The target is a Rieske domain-containing protein from Betaproteobacteria.

Target sequence: MSDLPPPQHWFDVPGAPAPGTLLGLRDTLVDGAACMHTVQTFKLLLLRSGPEVKAYVNRCAHFGVPLAEKQQHLIYTPHTSVSCNVHYAQYRWSDGLCTSGDCEGESLLPIPLEVDAQGHIRIAQDAPTP

Starting nanobody (VHH), numbered sequentially along the chain: QVQLQESGGGLVQAGGSLRLSCKASGITLSNYPTTWYRQAPGKERELVALIDRKGNPDTVDSVKGRFTISRDNVQNTVYLEMNNLKPEDTAVYYCNAVDSRTYENYWGQGTQVTVSS

The two are predicted to dock like this:
């Protein structure tokens, strides 16, 4: 019986959406907040810092589970880090690198975004297709 | 007191059309980004369409070309025009308005759309 390897890229995660998928509006995201989102069965985080939005698969590098079960339980330091509430792992806001906990050197899986002049957020059009 | 009231849902045959309305009181929708979500039984609520404060609309790929979101500032109402409906569009449709300054979210109670084959 073979086990599936952990995904290496966001597009390897089952249910990963296509490039160009609409994710939301920047103006609805709290500046400095990390927000949980779901597209069909695909769970992700949107992190807003001023005009910039970053996205990561909502999948802890240590155990492969969501960083929190509910938005109100998601732990983060605005503009700085987001944390797994199961095992204290901290992930750097800017690139998803685990900087604290048992997963140092591992990373959240980044999802490339495009945010247009009106603040509409999409998965980047030139992103690899699943 | 802020209220959003969805209406216009119902039973329709595949290929048919419906127009959903989200009428607001207690807020002026032209100041609020507004989003239509839908939730099928046993599934998570999913984004369908949005319209920003400036009136720029957008839709998810699965409904692109079939659904159109719009806002009537005189009626203080956001609409979702749904054409060429498919059974997979069956869901409760919710209107959401967000105060972009305080990030308070307002939700309607939802309106059922059922598309028979």
């Amino acid at each position: 019986m073979s086990d599936l390897p952990p995904p290496q890229h966001w597009f390897d995660v089952p249910g990963a959406p296509a490039p160009g998928t609409l994710l939301g509006l920047r103006d609805t995201l709290v500046d400095g907040a990390a927000c949980m989102h779901t597209v069909q069965t695909f769970k992700l985080l949107l992190l807003r810092s001023g005009p910039e939005v970053k996205a990561y698969v909502n999948r802890c590098a240590h155990f492969g589970v969501p960083l929190a079960e509910k938005q109100q339980h998601l732990i983060y330091t605005p503009h700085t880090s987001v944390s797994c509430n199961v095992h204290y792992a901290q992930y750097r806001w800017s690139d998803g690198l685990c900087t604290s906990g048992d997963c140092e050197g591992e990373s959240l899986l980044p999802i490339p975004l495009e945010v247009d002049a009106q603040g509409h957020i999409r998965i980047a059009q030139d992103a690899p297709t699943p | 007191q802020v209220q959003l009231q969805e209406s216009g849902g119902g039973l329709v045959q595949a290929g048919g059309s419906l127009r959903l309305s989200c009428k607001a009181s207690g807020i002026t929708l032209s100041n609020y980004p507004t989003t239509w979500y839908r939730q099928a039984p046993g599934k998570e609520r999913e984004l369908v369409a949005l319209i920003d404060r400036k009136g720029n609309p957008d839709t998810v790929d699965s409904v692109k070309g079939r659904f159109t979101i719009s806002r009537d500032n005189v009626q203080n109402t956001v609409y979702l025009e749904m054409n060429n409906l498919k059974p997979e569009d069956t869901a409760v449709y919710y209107c959401n308005a967000v105060d972009s300054r305080t990030y308070e979210n307002y939700w309607g109670q939802g309106t059922q759309v059922t598309v028979s084959s």

All structures and outcomes described here are computed predictions, and none has been measured experimentally.

## Round 1: Y103->R

Binder Y103, in CDR3, lies against target T28, L29 and V30 and hydrogen-bonds to target R48. Y103->R probably impairs binding severely, according to the prediction, and the starting design remains the parent. The variant cannot be placed on the target with confidence. Arginine likely fails to reproduce the packing of the flat aromatic ring, and it would also bring a positive charge close to target R48.

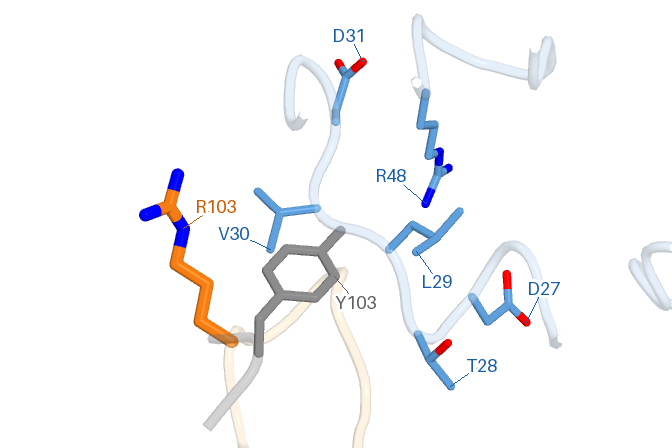
Y103->R beside target T28, L29, V30 and R48, with the old side chain in gray, the new one in orange and target residues in blue. Each close-up shows one of several predicted models, with close polar atoms joined by dashes; some don't hold up in repeat predictions, and the text doesn't count them.

## Round 2: Y103->N

The same tyrosine, which spans target T28 to V30 and reaches R48, becomes asparagine. The mutant is classified as strongly affinity-reducing in the prediction and is set aside. No reliable bound arrangement emerges. Asparagine can form hydrogen bonds, but it is probably too short and polar to cover the surface beneath the ring.

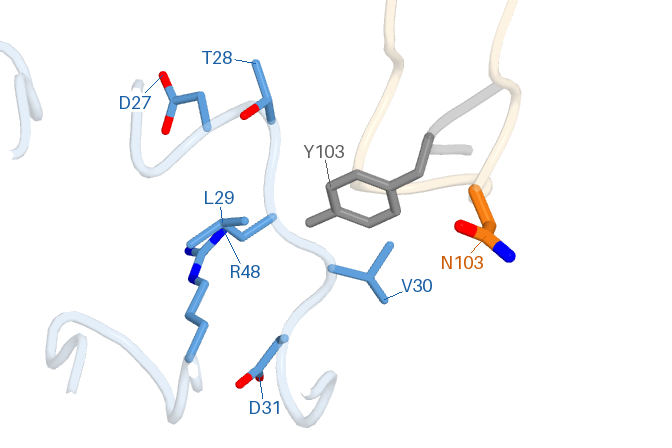
Y103->N with target T28, L29, V30 and R48.

## Round 3: P57->L

Binder P57, in CDR2, only grazes target H120. Predicted binding after P57->L is reduced, and the parent is kept. The position of the variant on the target is uncertain. So slight an original contact hardly explains the loss; proline restricts the backbone and may help hold the neighboring binder residues N56 and D58 against the target.

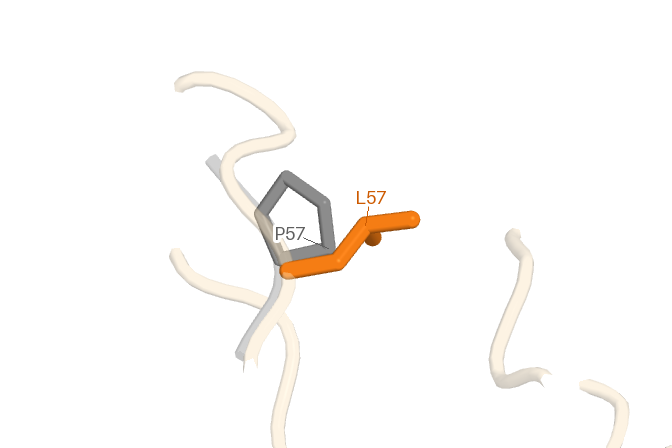
P57->L, with no target residue near enough to be drawn.

## Round 4: L50->I

Binder L50, in CDR2, nestles among target L22, G24, L25 and H120. The computed effect of L50->I is highly unfavorable for binding, and the edit is dropped. The modelled complex is too uncertain to assign new contacts. Isoleucine matches leucine in size and is similarly hydrophobic, but it branches closer to the backbone, which suggests that this patch is sensitive to side-chain shape.

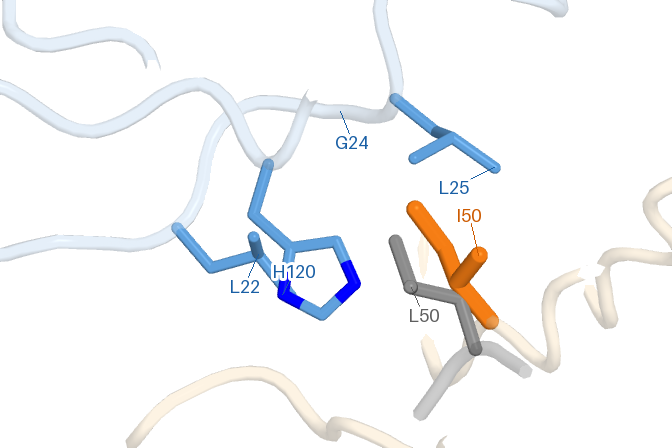
L50->I among target L22, G24, L25 and H120.

## Round 5: R53->K

Binder R53, in CDR2, has no consistent contact with the target. R53->K is predicted to improve binding, and this variant becomes the parent. The lysine makes a glancing contact with target D27. Both side chains are positively charged, so the gain may reflect an easier fit of the smaller lysine near this acidic residue, although the contact is too light to settle the matter.

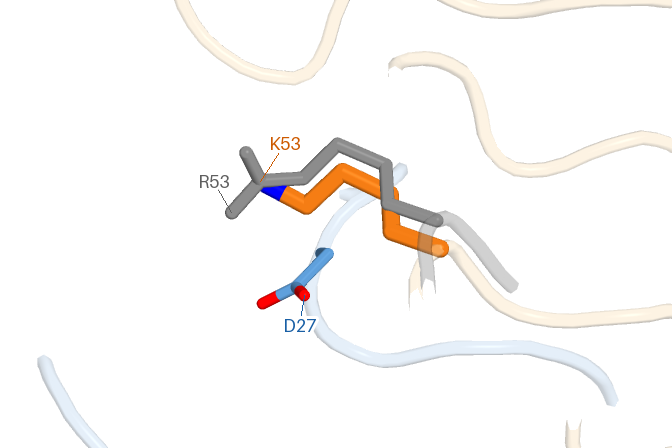
R53->K near target D27.

## Round 6: D52->Y

Binder D52, in CDR2, rests on target L25 and hydrogen-bonds to target H120. The prediction classes the D52->Y mutant as strongly affinity-reducing, so the parent stands. No dependable placement is found for it. Tyrosine removes the carboxylate that pairs with the histidine and probably crowds a space suited to a short side chain.

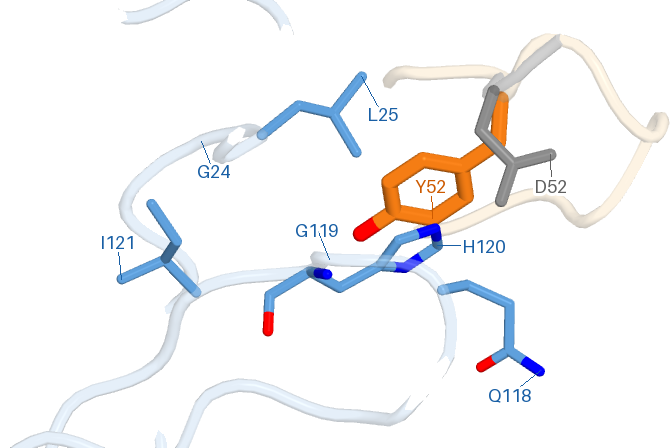
D52->Y laid onto the earlier design's pose, with target G24, L25, Q118 and H120.

## Round 7: P57->L

Leucine again replaces the proline that brushes target H120, now in the parent carrying K53. Modelled binding after P57->L is greatly reduced, and the edit is discarded. Once more the bound arrangement is unresolved. A loss in both backgrounds is consistent with a role for proline in shaping CDR2.

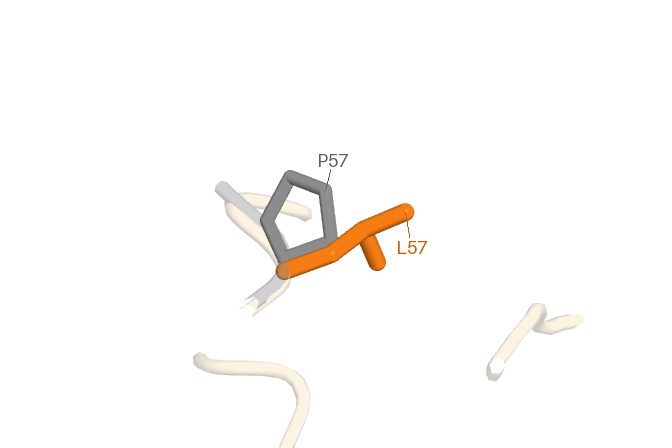
P57->L in the K53 background, with no target residue within drawing range.

## Round 8: P57->M

Binder P57, with its marginal contact to target H120, changes to methionine. The predicted effect is unfavorable for binding, and proline stays. Methionine touches H120 just as lightly, but the hydrogen bond between binder D52 and that histidine disappears. This change at another position suggests that replacing the proline disturbs the geometry of the loop.

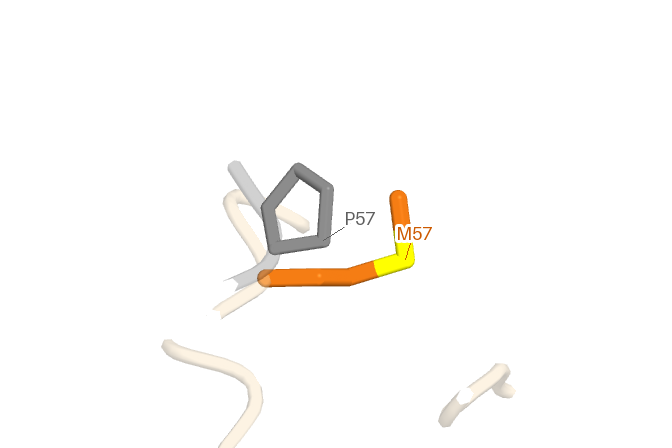
P57->M, with no target residue close enough to appear.

## Round 9: S100->F

Binder S100, in CDR3, sits against target D27. S100->F is expected to impair binding and is not carried forward. Phenylalanine keeps only a faint contact with D27, while binder L47, in the framework, gains packing against target L23. A large nonpolar ring is probably a poorer neighbor for the aspartate than a small serine, and the added framework contact does not appear to compensate.

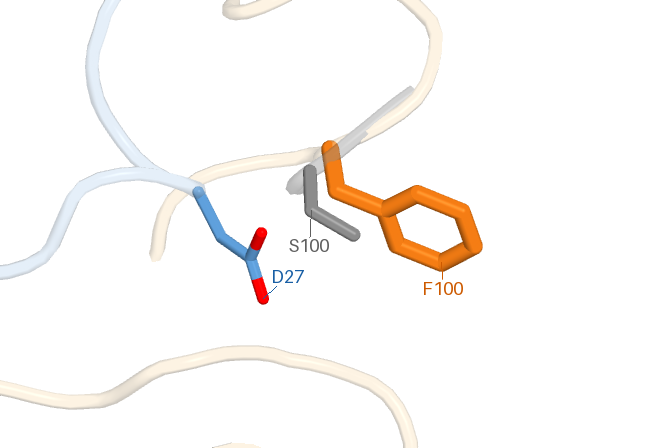
S100->F beside target D27.

## Round 10: Y103->I

Isoleucine replaces binder Y103, which covers target T28, L29 and V30 and hydrogen-bonds to R48. By prediction, this mutant falls in the strongly affinity-reducing class, and the parent is unchanged. Its contacts cannot be assigned reliably. Hydrophobic character alone seems insufficient here, since a short, branched side chain lacks the reach and flat face of a ring.

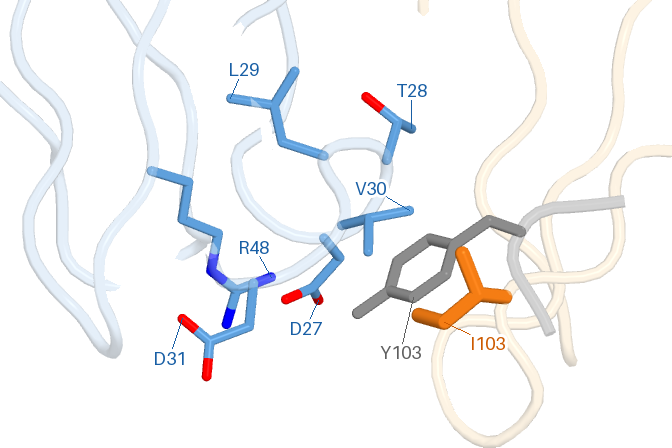
Y103->I with target T28, L29, V30 and R48.

## Round 11: D58->L

Binder D58, in CDR2, contacts target L22 and H120, hydrogen-bonds to H120 and forms a salt bridge with target R122. Computed binding after D58->L is sharply reduced, and aspartate is retained. The variant has no well-defined position on the target. Leucine has a roughly similar outline but can make neither polar interaction, which is the likely cause of the loss.

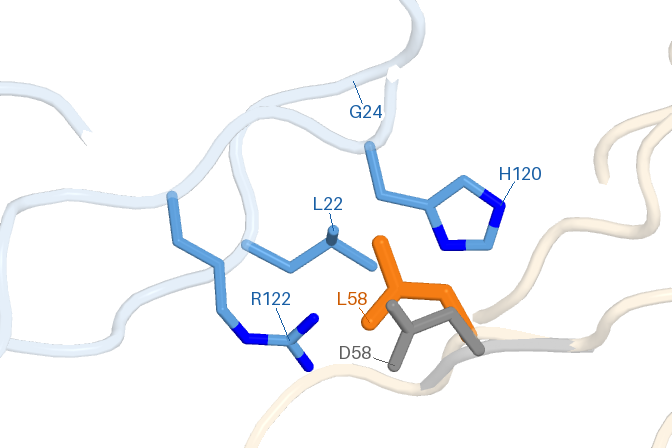
D58->L laid onto the earlier design's pose, with target L22, G24, H120 and R122.

## Round 12: T59->R

Binder T59, in CDR2, lightly touches target L22 and R122. The modelled effect of T59->R is favorable for binding, and the new parent carries both K53 and R59. Arginine makes the same faint contacts as threonine, so the contacts do not explain the gain.

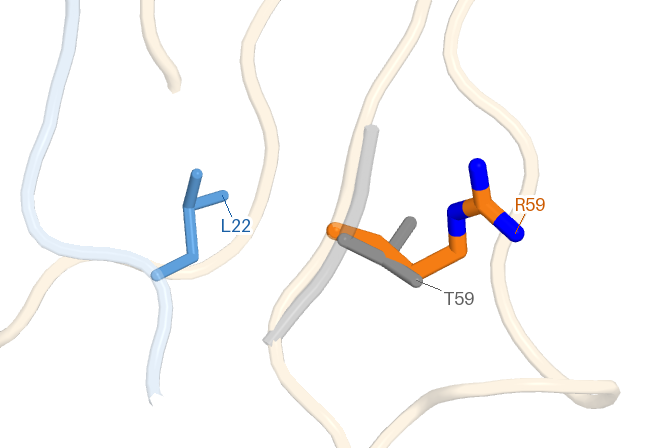
T59->R near target L22.

## Round 13: L50->M

In the current parent, binder L50 is seated against target L22, G24 and L25. L50->M is predicted to impair binding severely, and leucine is kept. No trustworthy complex is obtained. Methionine is hydrophobic but longer, unbranched and more flexible. Together with the isoleucine result, this suggests that the patch depends on the particular shape of leucine.

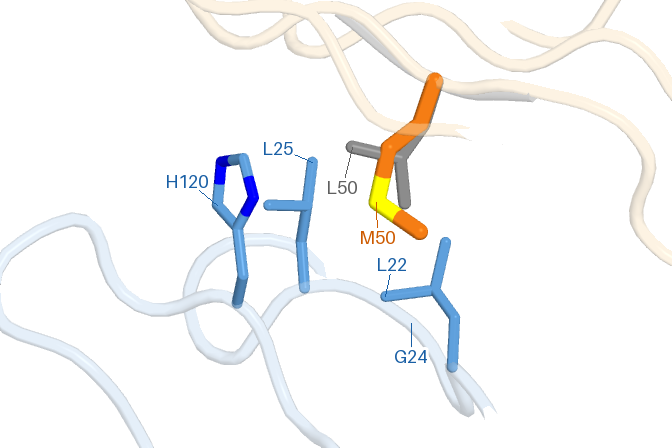
L50->M laid onto the earlier design's pose, with target L22, G24, L25 and H120.

## Round 14: P33->Y

Binder P33, in CDR1, leans on target T28. The P33->Y mutant is computed to be strongly affinity-reducing and is not adopted. Its placement on the target is unreliable. Tyrosine may be too bulky for this close approach, and removing proline may also loosen CDR1; this edit cannot separate the two possibilities.

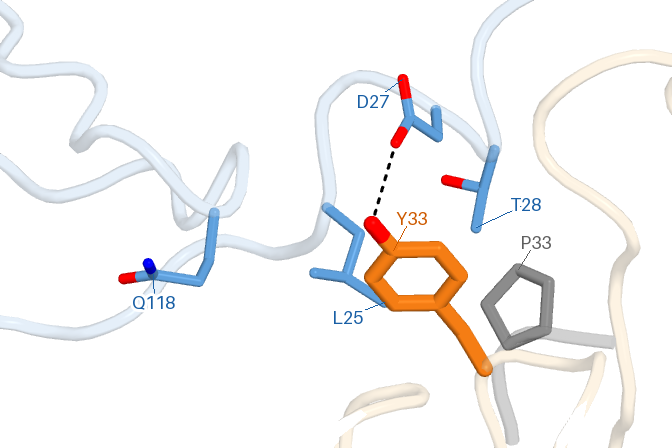
P33->Y with target L25, D27, T28 and Q118.

## Round 15: N56->D

Binder N56, in CDR2, makes slight contact with target Q118 and H120 in the parent. Predicted binding after N56->D is much reduced, so asparagine remains. Aspartate keeps both light contacts, and binder E44, in the framework, gains a hydrogen bond to target T38. These contacts do not account for the loss. One possibility is that another negative charge is poorly tolerated near binder D52 and D58.

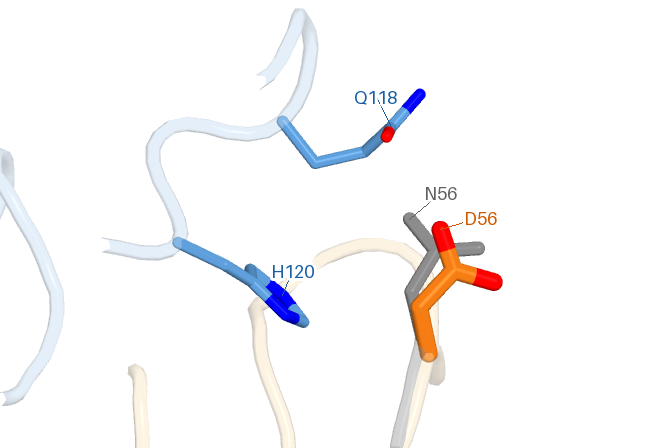
N56->D beside target Q118 and H120.

## Round 16: S100->H

Histidine takes the place of binder S100, which abuts target D27. The expected effect is highly unfavorable for binding, and the parent is retained. Like phenylalanine, histidine only skims D27. Because a polar ring and a nonpolar ring both lose the closer contact, bulk is the more likely problem at this position.

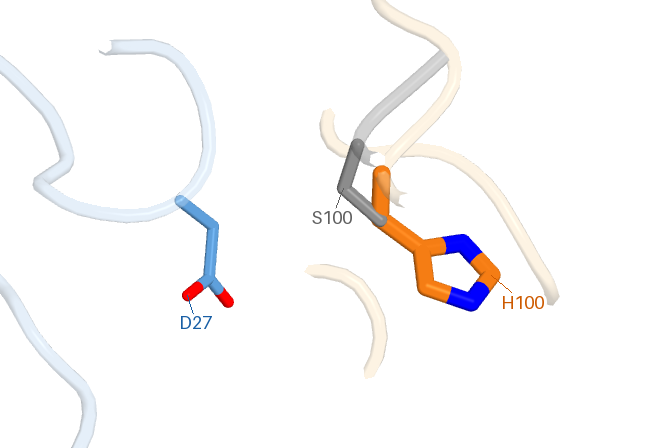
S100->H beside target D27.

## Round 17: Y103->F

This edit removes only the hydroxyl of binder Y103, the residue that packs against target T28, L29 and V30 and hydrogen-bonds to R48. Y103->F probably makes little or no difference to binding, as modelled, and the parent keeps tyrosine. Phenylalanine preserves the packing but lacks the hydrogen bond. Set against the large losses with arginine, asparagine and isoleucine, this implies that the aromatic ring supplies most of the contribution and that the bond to R48 is dispensable.

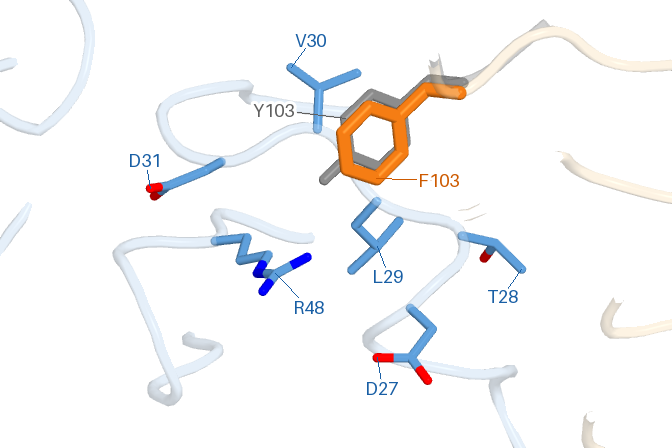
Y103->F with target T28, L29, V30 and R48.

## Round 18: K54->D

Binder K54, in CDR2, has no persistent target contact, and aspartate reverses its charge. The mutant is classified as affinity-enhancing in the prediction and becomes the parent. D54 likewise makes no steady contact, but binder K53 now forms a salt bridge with target D27, and binder D52 gains packing against target H120. The benefit therefore seems indirect: replacing a positive charge next to K53 may settle the loop in a shape that presents both residues better.

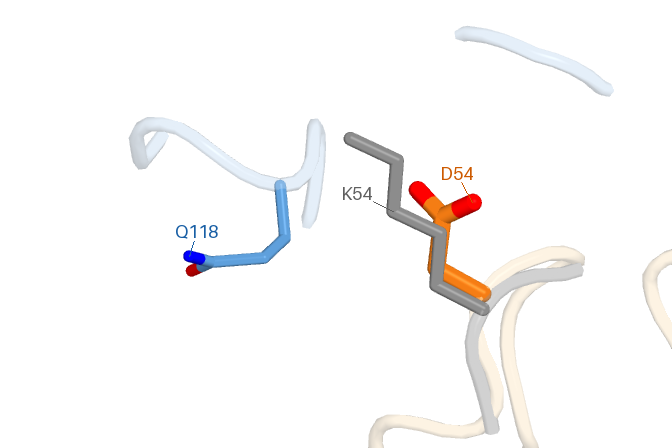
K54->D with target Q118.

## Overall best design

The best design carries R53->K, T59->R and K54->D. It is predicted to bind far better than the starting nanobody, and its interface is modelled with confidence.

Final sequence: QVQLQESGGGLVQAGGSLRLSCKASGITLSNYPTTWYRQAPGKERELVALIDKDGNPDRVDSVKGRFTISRDNVQNTVYLEMNNLKPEDTAVYYCNAVDSRTYENYWGQGTQVTVSS

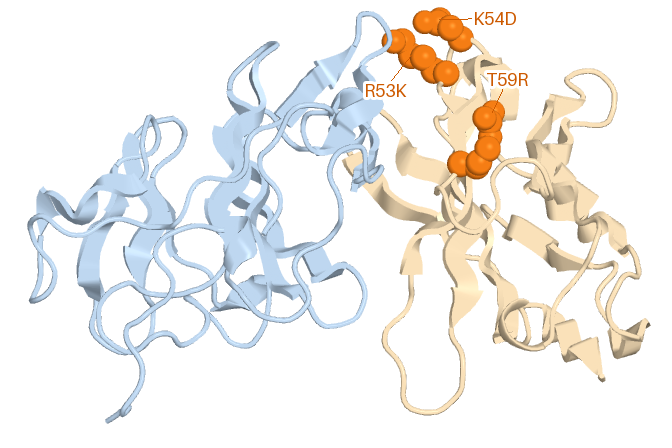
The whole final complex, with the target in pale blue, the binder in pale orange and the side chains that differ from the start as orange spheres.

## What the predictions favor

The modelled interface rests mainly on CDR2 and CDR3. In CDR2, the predictions favor leucine at binder position 50, against target L22, G24 and L25, and aspartates at 52 and 58, which both hydrogen-bond to target H120, with D58 also pairing with target R122. In CDR3, they favor an aromatic ring at 103, either tyrosine or phenylalanine, over target T28, L29 and V30. Binder L47 and V98 add packing against target L22 and T28, respectively, but remain untested.

Around this core, compact residues are preferred: binder P33 against target L25 and T28, S100 against target D27, and neutral N56 against target Q118. Proline is also favored at 57, probably for loop shape. All the gains arise at CDR2 positions that start with little or no target contact. Lysine at 53 forms a salt bridge with target D27 once aspartate occupies 54, and arginine at 59 helps for reasons that remain unclear.

The predictions argue against nonaromatic residues at binder position 103, bulky rings at 33, 52 or 100, a hydrophobic replacement for D58, a negative charge at 56 and the loss of P57. At position 50, even the conservative substitutes isoleucine and methionine carry a large predicted cost.